Side-chain swaps in a nanobody against a PqqD family protein

The target, a PqqD family protein from Candidatus Thiomargarita nelsonii, or possibly one domain of it: MKTNKPSRKSDILLQEIGNEVFLYDPSKGNLHVLNPTAILVWNQCDGEHTLTEIEENLRENFQVADEIELHSDVIEIVQNFTELGVLSNNEVING

The starting nanobody: QVQLQESGGGLVQAGGSLRLSCAASGSISRGNDMGWYRQAPGKQREFVAISYFRILDYAGSVKGRFTISRDNAKNTVYLQMNSLEPEDTAVYYCNVIIEGQRYWGQGTQVTVSA

The two are predicted to dock like this:
Amino acid sequence: MKTNKPSRKSDILLQEIGNEVFLYDPSKGNLHVLNPTAILVWNQCDGEHTLTEIEENLRENFQVADEIELHSDVIEIVQNFTELGVLSNNEVING
Amino acid sequence: QVQLQESGGGLVQAGGSLRLSCAASGSISRGNDMGWYRQAPGKQREFVAISYFRILDYAGSVKGRFTISRDNAKNTVYLQMNSLEPEDTAVYYCNVIIEGQRYWGQGTQVTVSA
């Protein structure tokens, strides 16, 4: 089983504009607004946290409606970052 | 593009309850967050609650009193507001993030009298 520790690309910036938080990708010139949950996941995409550890952090910080499906939700959140091209391509997350 | 229509606001006495609804005109998946912000007179719009996948978040001032839920088949988010206080008086705005952009409803007034 692959160790799945998602890692941000080093040139992706987290920017506050007004009261909102965005990912800025300077290579594409795109801004993507993030909600607080996505921010927490993003900050844990540092190459040092497994998806399970990210899930545990989410449970500590937010209310979770269905524990079994939270793992699949974390996979999808990380996959959305992958599709935006903001994570390093060292490992493919299998869904 | 997407249009959001809030309903369920009104006048209620302190300690009472209201349920807000917000219907979206477009297709909304669980991966599109839906939520509520509010703005009292003379104040900045502030976060109330959000539903993103099965993860829920609340502002500290409403935690334990407000409950967000959603029905993705109806493209609708709800806010159950219990134990209302005069400080909850505000215009409540529904919002959603689609493709990195936030969209807002027109708002519904909630007024809580002593």

The site combines the target's helical residues T37, A38 and L58 with a helical stretch carrying I77 and the acidic E69, D73 and E76. Loops contribute N35, P36 and F62 through D66, and strands supply E20 and V33. The binder's CDR2 makes most of the contacts, flanked by CDR1 and CDR3.

All structures and outcomes here are computed predictions, unverified by experiment. Numbering runs sequentially along each chain, without an antibody scheme. Swaps always belong to the binder, and each mutant is compared with the parent sequence, the best design so far.

1. Y52L+R54T. In CDR2, Y52 lies against target N35, T37, A38 and I77, while R54 forms a salt bridge with D73 and hydrogen-bonds to the backbone of A65 and E69. The mutant shows greatly improved predicted binding and becomes the parent sequence. L52 keeps A38 and I77. T54 gives up the salt bridge but hydrogen-bonds to the target backbone at A65 and D66 and nestles against E69, L70 and D73. A compact polar residue may fit here better than arginine, though neither swap is tested alone.

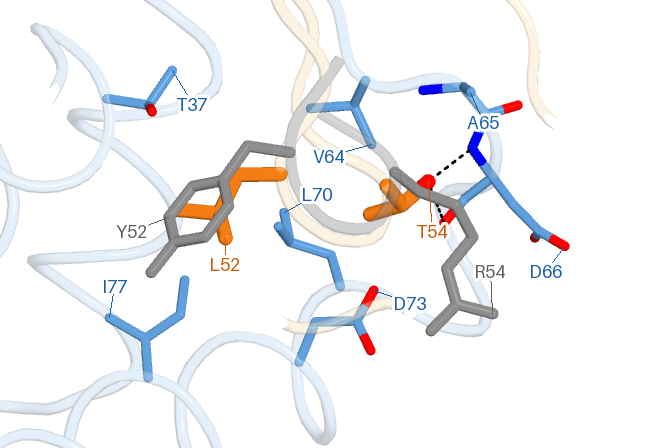
Y52L+R54T near target T37, A65, D66, L70, D73 and I77, with old side chains gray, new ones orange and target residues blue. Dashes in these pictures mark polar contacts in a single prediction; the description keeps to bonds found in a majority of the models.

2. F53Y+Q101T. F53 in CDR2 rests on target D73, E76 and I77, and Q101 in CDR3 grazes L31 and V33. The pair is likely neutral for binding and is not kept. Y53 holds the same helical surface and adds a hydrogen bond to target N80, while T101 stays peripheral. The new bond may only repay the cost of taking a hydroxyl out of water.

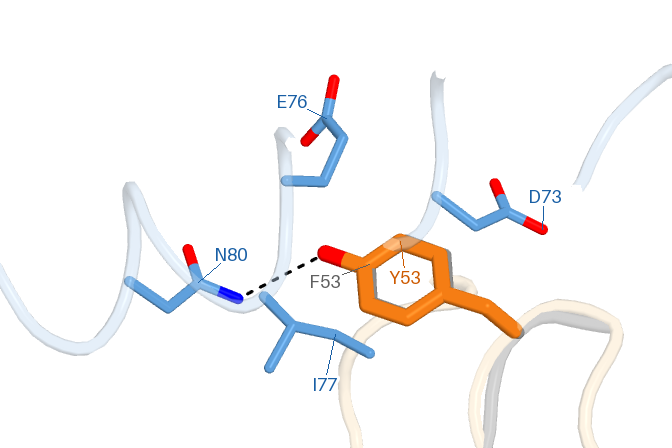
F53Y beside target D73, E76, I77 and N80.

3. D33A+F53Y. D33 in CDR1 hydrogen-bonds to target N35 and T37, and F53 covers D73, E76 and I77. In the model, the pair seems to disfavor complex formation, so it is dropped. A33 only brushes N35, Y53 bonds to E76, and binder L52 loses target A38. Since F53Y was tolerated before, the loss of D33's hydrogen bonds probably matters in this parent sequence.

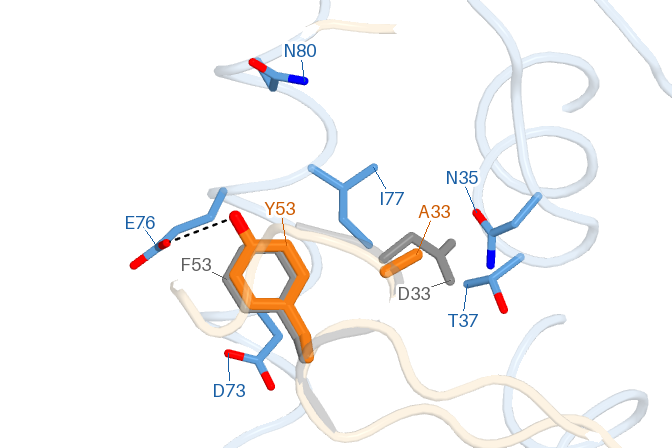
D33A+F53Y with target N35, T37, D73, E76, I77 and N80.

4. L52W+D57N. L52 touches target A38 and I77, and D57 in CDR2 leans on F62. The change is predicted to help binding, and both swaps are carried forward. W52 spans target N35, T37, A38 and I77, N57 adds a hydrogen bond to T37, and the binder's framework F47 meets P36. Binder D33 no longer hydrogen-bonds to the target. Broader burial and one less negative charge near an acidic protein could both contribute.

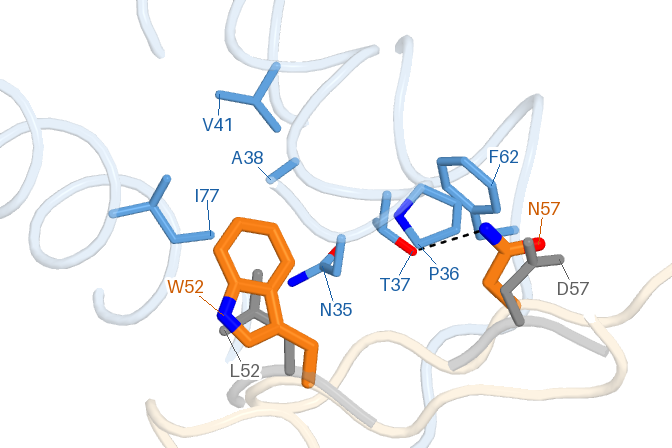
L52W+D57N among target N35, P36, T37, A38, F62 and I77.

5. N57E+R102S. N57 bonds to target T37 and touches F62, while R102 in CDR3 forms a salt bridge with E20. The predicted consequence is greatly weakened binding, and the parent sequence stands. E57 keeps F62 but loses T37, and S102 holds E20 through a hydrogen bond instead. A carboxylate may be poorly tolerated beside the F62 ring, but this mutant cannot apportion the loss.

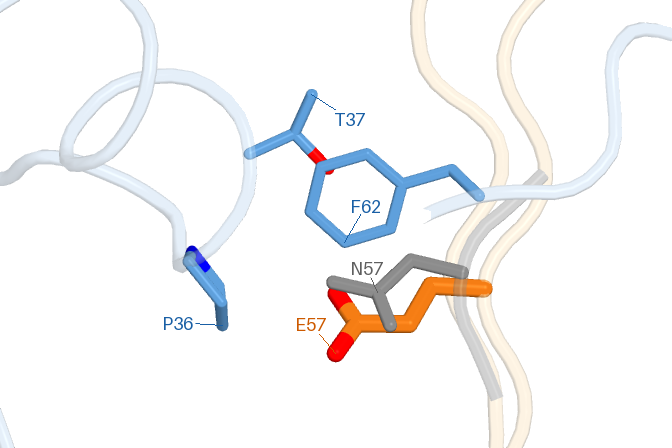
N57E next to target P36, T37 and F62.

6. N57G+I97V. N57 engages target T37 and F62, and I97 in CDR3 sits against V33 and N35. The mutant shows reduced predicted binding and is set aside. G57 loses the T37 bond and scarcely reaches F62, while V97 keeps only V33. Both swaps remove atoms from the interface, so either could be responsible.

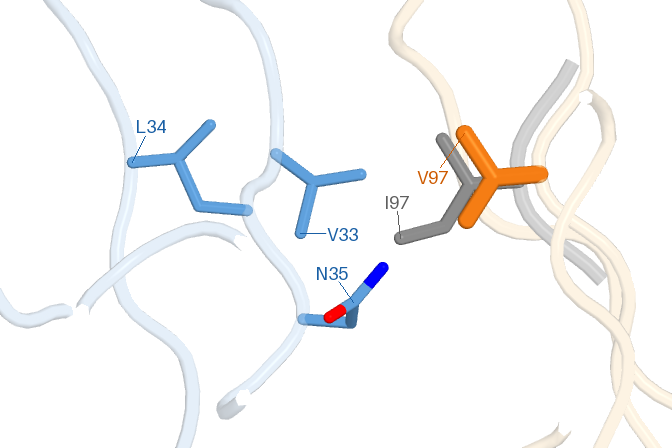
I97V beside target V33, L34 and N35.

7. R30K+L56T. R30 in CDR1 forms salt bridges with target E69 and D73. L56 in CDR2 pairs its backbone with Q63 and lies against Q63 and A65. The pair is likely very detrimental to binding and is rejected. K30 reaches only D73, and T56 keeps the backbone bond but loses the side-chain packing. Short, polar threonine probably cannot cover the loop as leucine does, although the lost salt bridge may also count.

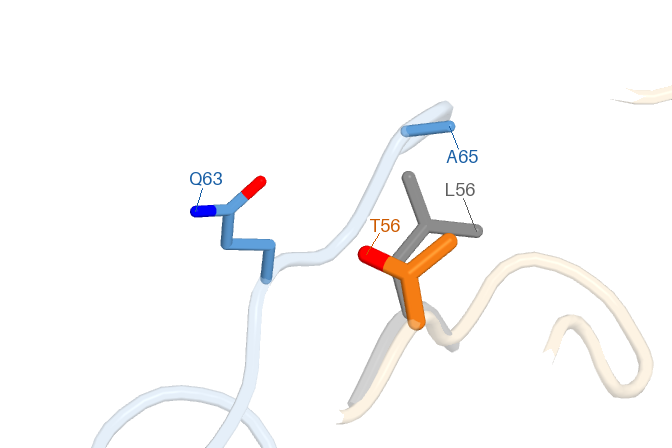
L56T beside target Q63 and A65.

8. F53M+Y58D. F53 covers target D73, E76 and I77, while the binder's Y58 in CDR2 just brushes Q63. In the model, the pair seems to strongly disfavor complex formation, and neither swap is kept. M53 touches the same residues, D58 makes no lasting contact, and binder R30 loses target E69. These contacts hardly explain so large a drop. Losing a flat ring or adding negative charge are plausible causes.

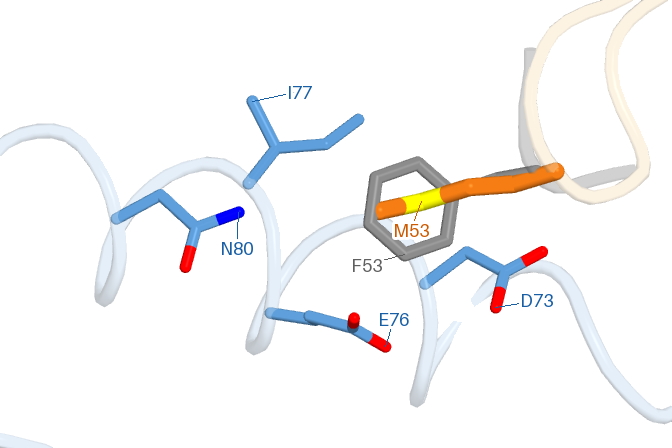
M53 from the F53M swap against target D73, E76, I77 and N80.

9. R30K+Y58F. R30 bridges target E69 and D73, and binder Y58 grazes Q63. The change is predicted to be neutral for binding, so the parent sequence stays. K30 again keeps only D73, and F58 remains marginal. Lysine appears adequate here, which points to L56T as the likelier cause of the loss in mutant 7.

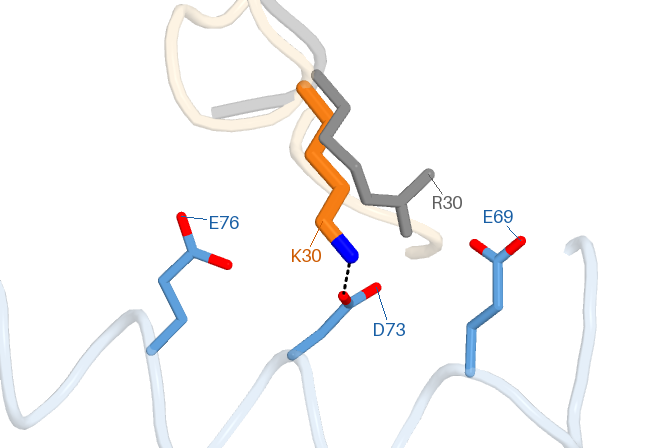
R30K near target E69, D73 and E76.

10. T54F+G100M. T54 hydrogen-bonds with target A65, D66 and D73 and touches E69 and L70. G100 in CDR3 pairs its backbone with V33. The predicted consequence is weakened binding, and the mutant is dropped. F54 keeps the A65 bond but loses the other hydrogen bonds and L70. M100 touches target H32 and L84 but loses the V33 pairing. The ring may be too bulky for threonine's niche, though either set of lost bonds could matter.

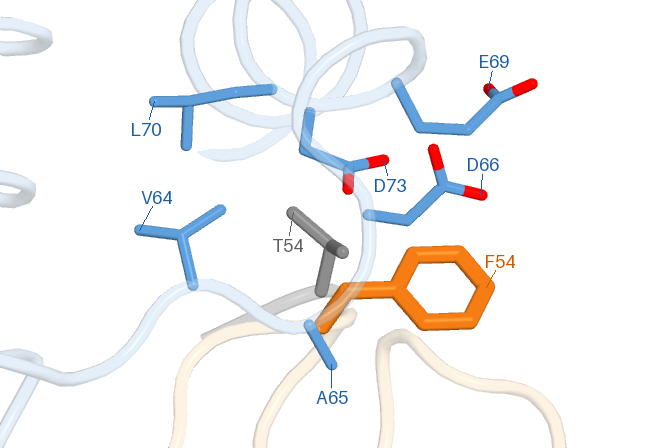
T54F among target A65, D66, E69, L70 and D73.

11. D33A+R102S. Binder D33 now merely rests against target N35, while R102 forms its salt bridge with E20. The mutant shows improved predicted binding and becomes the parent sequence. A33 keeps the N35 contact, and S102 hydrogen-bonds to E20. Unlike in mutant 3, D33 has no bonds to the target left to lose, so alanine may remove an unsatisfied charge. The result also makes N57E the main suspect in mutant 5.

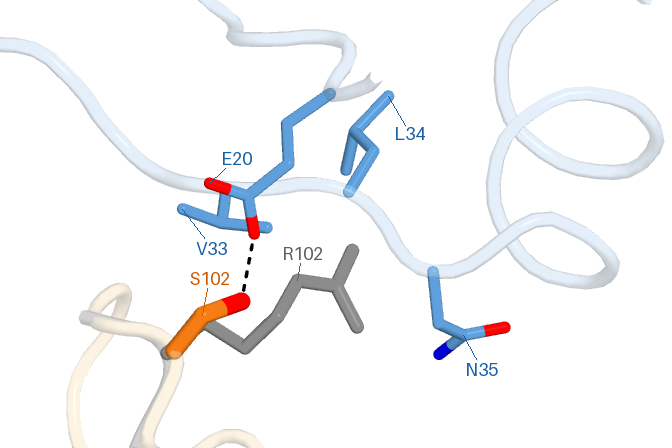
R102S near target E20, V33, L34 and N35.

12. Y58F+Q101E. Binder Y58 and Q101 make only glancing contact with target Q63 and V33, respectively. The pair is likely neutral for binding and is not adopted. F58 and E101 remain just as distant, which probably explains why removing a hydroxyl and adding a charge matter so little.

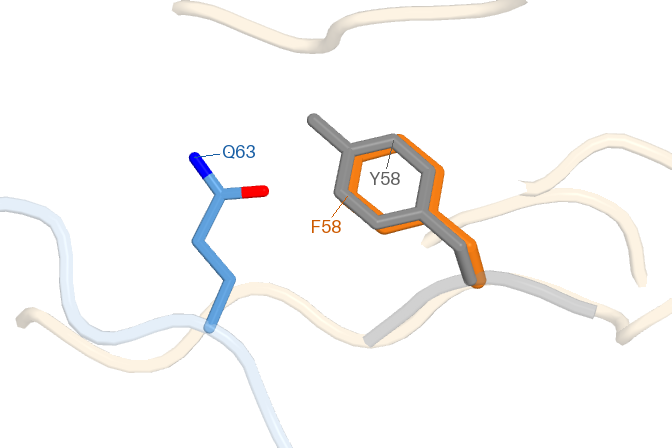
Y58F beside target Q63.

13. N57M+I97V. N57 contacts target T37 and F62, and I97 contacts V33 and N35. In the model, the pair seems to disfavor complex formation, and the parent sequence stands. M57 spreads across P36, T37 and F62 without a hydrogen bond, and V97 again loses N35. Extra nonpolar contact may not replace asparagine's bond, but I97V, shared with mutant 6, could explain both losses.

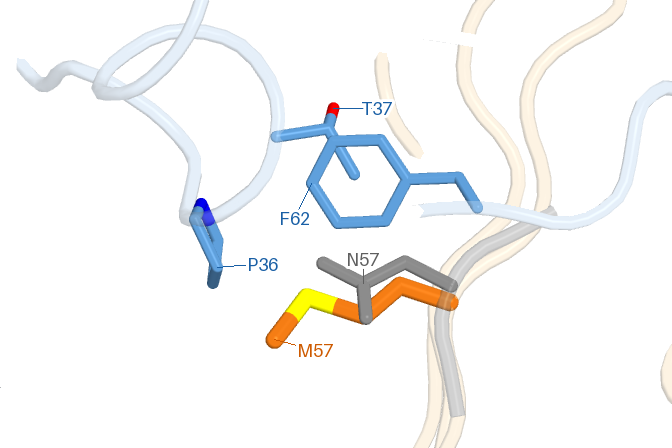
N57M against target P36, T37 and F62.

14. F53T+I55T. F53 covers target D73, E76 and I77, while I55 in CDR2 tucks against T37, L58 and F62. The change is predicted to hurt binding severely and is discarded. The model cannot place this mutant reliably, so its contacts are unknown. Making both residues small and polar probably strips out much of the hydrophobic core of the interface.

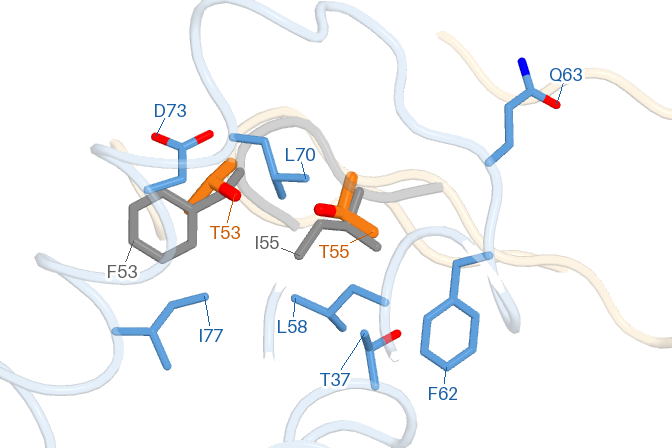
F53T+I55T laid onto the parent sequence's pose, with target T37, L58, F62, D73 and I77.

15. R30K+G100Q. R30 bridges target E69 and D73, and G100 pairs its backbone with V33. The predicted consequence is preserved binding, with neither swap carried forward. K30 keeps D73. Q100 reaches target H32 and L84 while retaining the V33 pairing that methionine lost, suggesting that a side chain is acceptable here if that backbone bond survives.

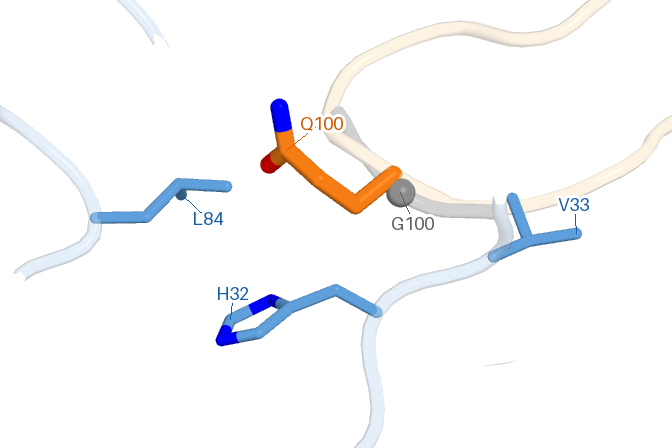
G100Q beside target H32, V33 and L84.

16. W52L+N57L. W52 spans target N35, T37, A38 and I77, and N57 bonds to T37 beside F62. The mutant shows greatly reduced predicted binding and is rejected. No dependable bound arrangement emerges, so new contacts cannot be read. Leucine at 52 was workable earlier, which suggests the trouble lies in leucine at 57, or in losing the indole and the T37 bond together.

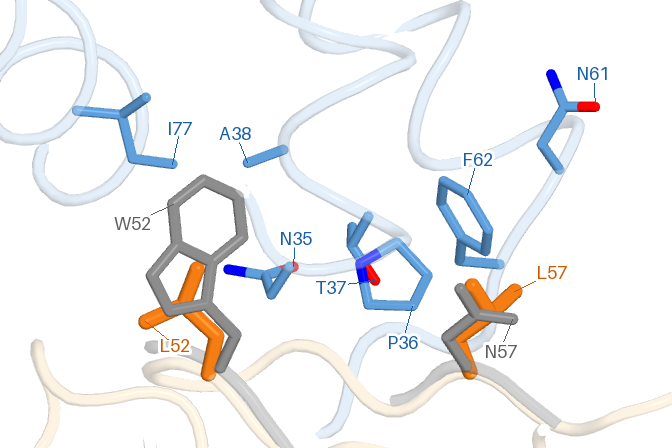
W52L+N57L laid onto the parent sequence's pose, with target N35, P36, T37, A38, F62 and I77.

The best design is mutant 11, which differs from the start by D33A+Y52W+R54T+D57N+R102S and is predicted to bind far better, with a confidently modelled interface: QVQLQESGGGLVQAGGSLRLSCAASGSISRGNAMGWYRQAPGKQREFVAISWFTILNYAGSVKGRFTISRDNAKNTVYLQMNSLEPEDTAVYYCNVIIEGQSYWGQGTQVTVSA

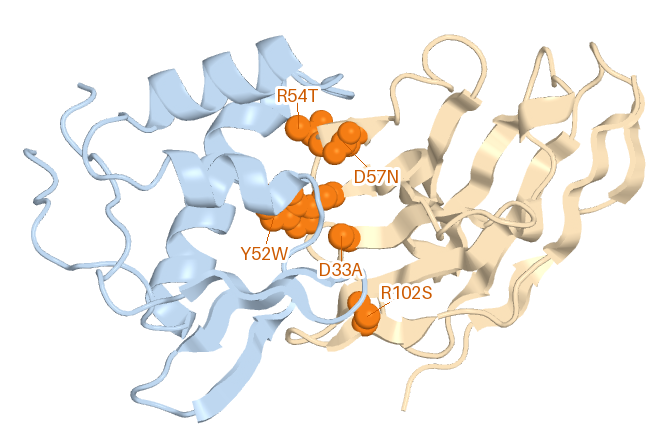
The final complex, with the target pale blue, the binder pale orange and side chains that differ from the start as orange spheres.

Because the swaps come in pairs, preferences at single positions remain inferences. The predictions favor an interface carried by CDR2, with tryptophan at 52 over target N35, T37, A38 and I77, an aromatic ring at 53 on the helix bearing D73, and isoleucine at 55 against target L58 and F62. Compact threonine at 54 and leucine at 56 suit the target's Q63 to D66 loop, and neutral asparagine at 57 supplies a hydrogen bond to T37.

Around this core, they favor arginine or lysine at 30 facing target D73, isoleucine at 97, and a backbone bond from 100 to target V33. Alanine at 33 with serine at 102 does well once W52 and N57 are present. Binder position 101 is permissive, and 58 accepts tyrosine or phenylalanine. The modelled results argue against small polar replacements at 53, 55 and 56, bulk at 54, and acidic residues at 57 or 58.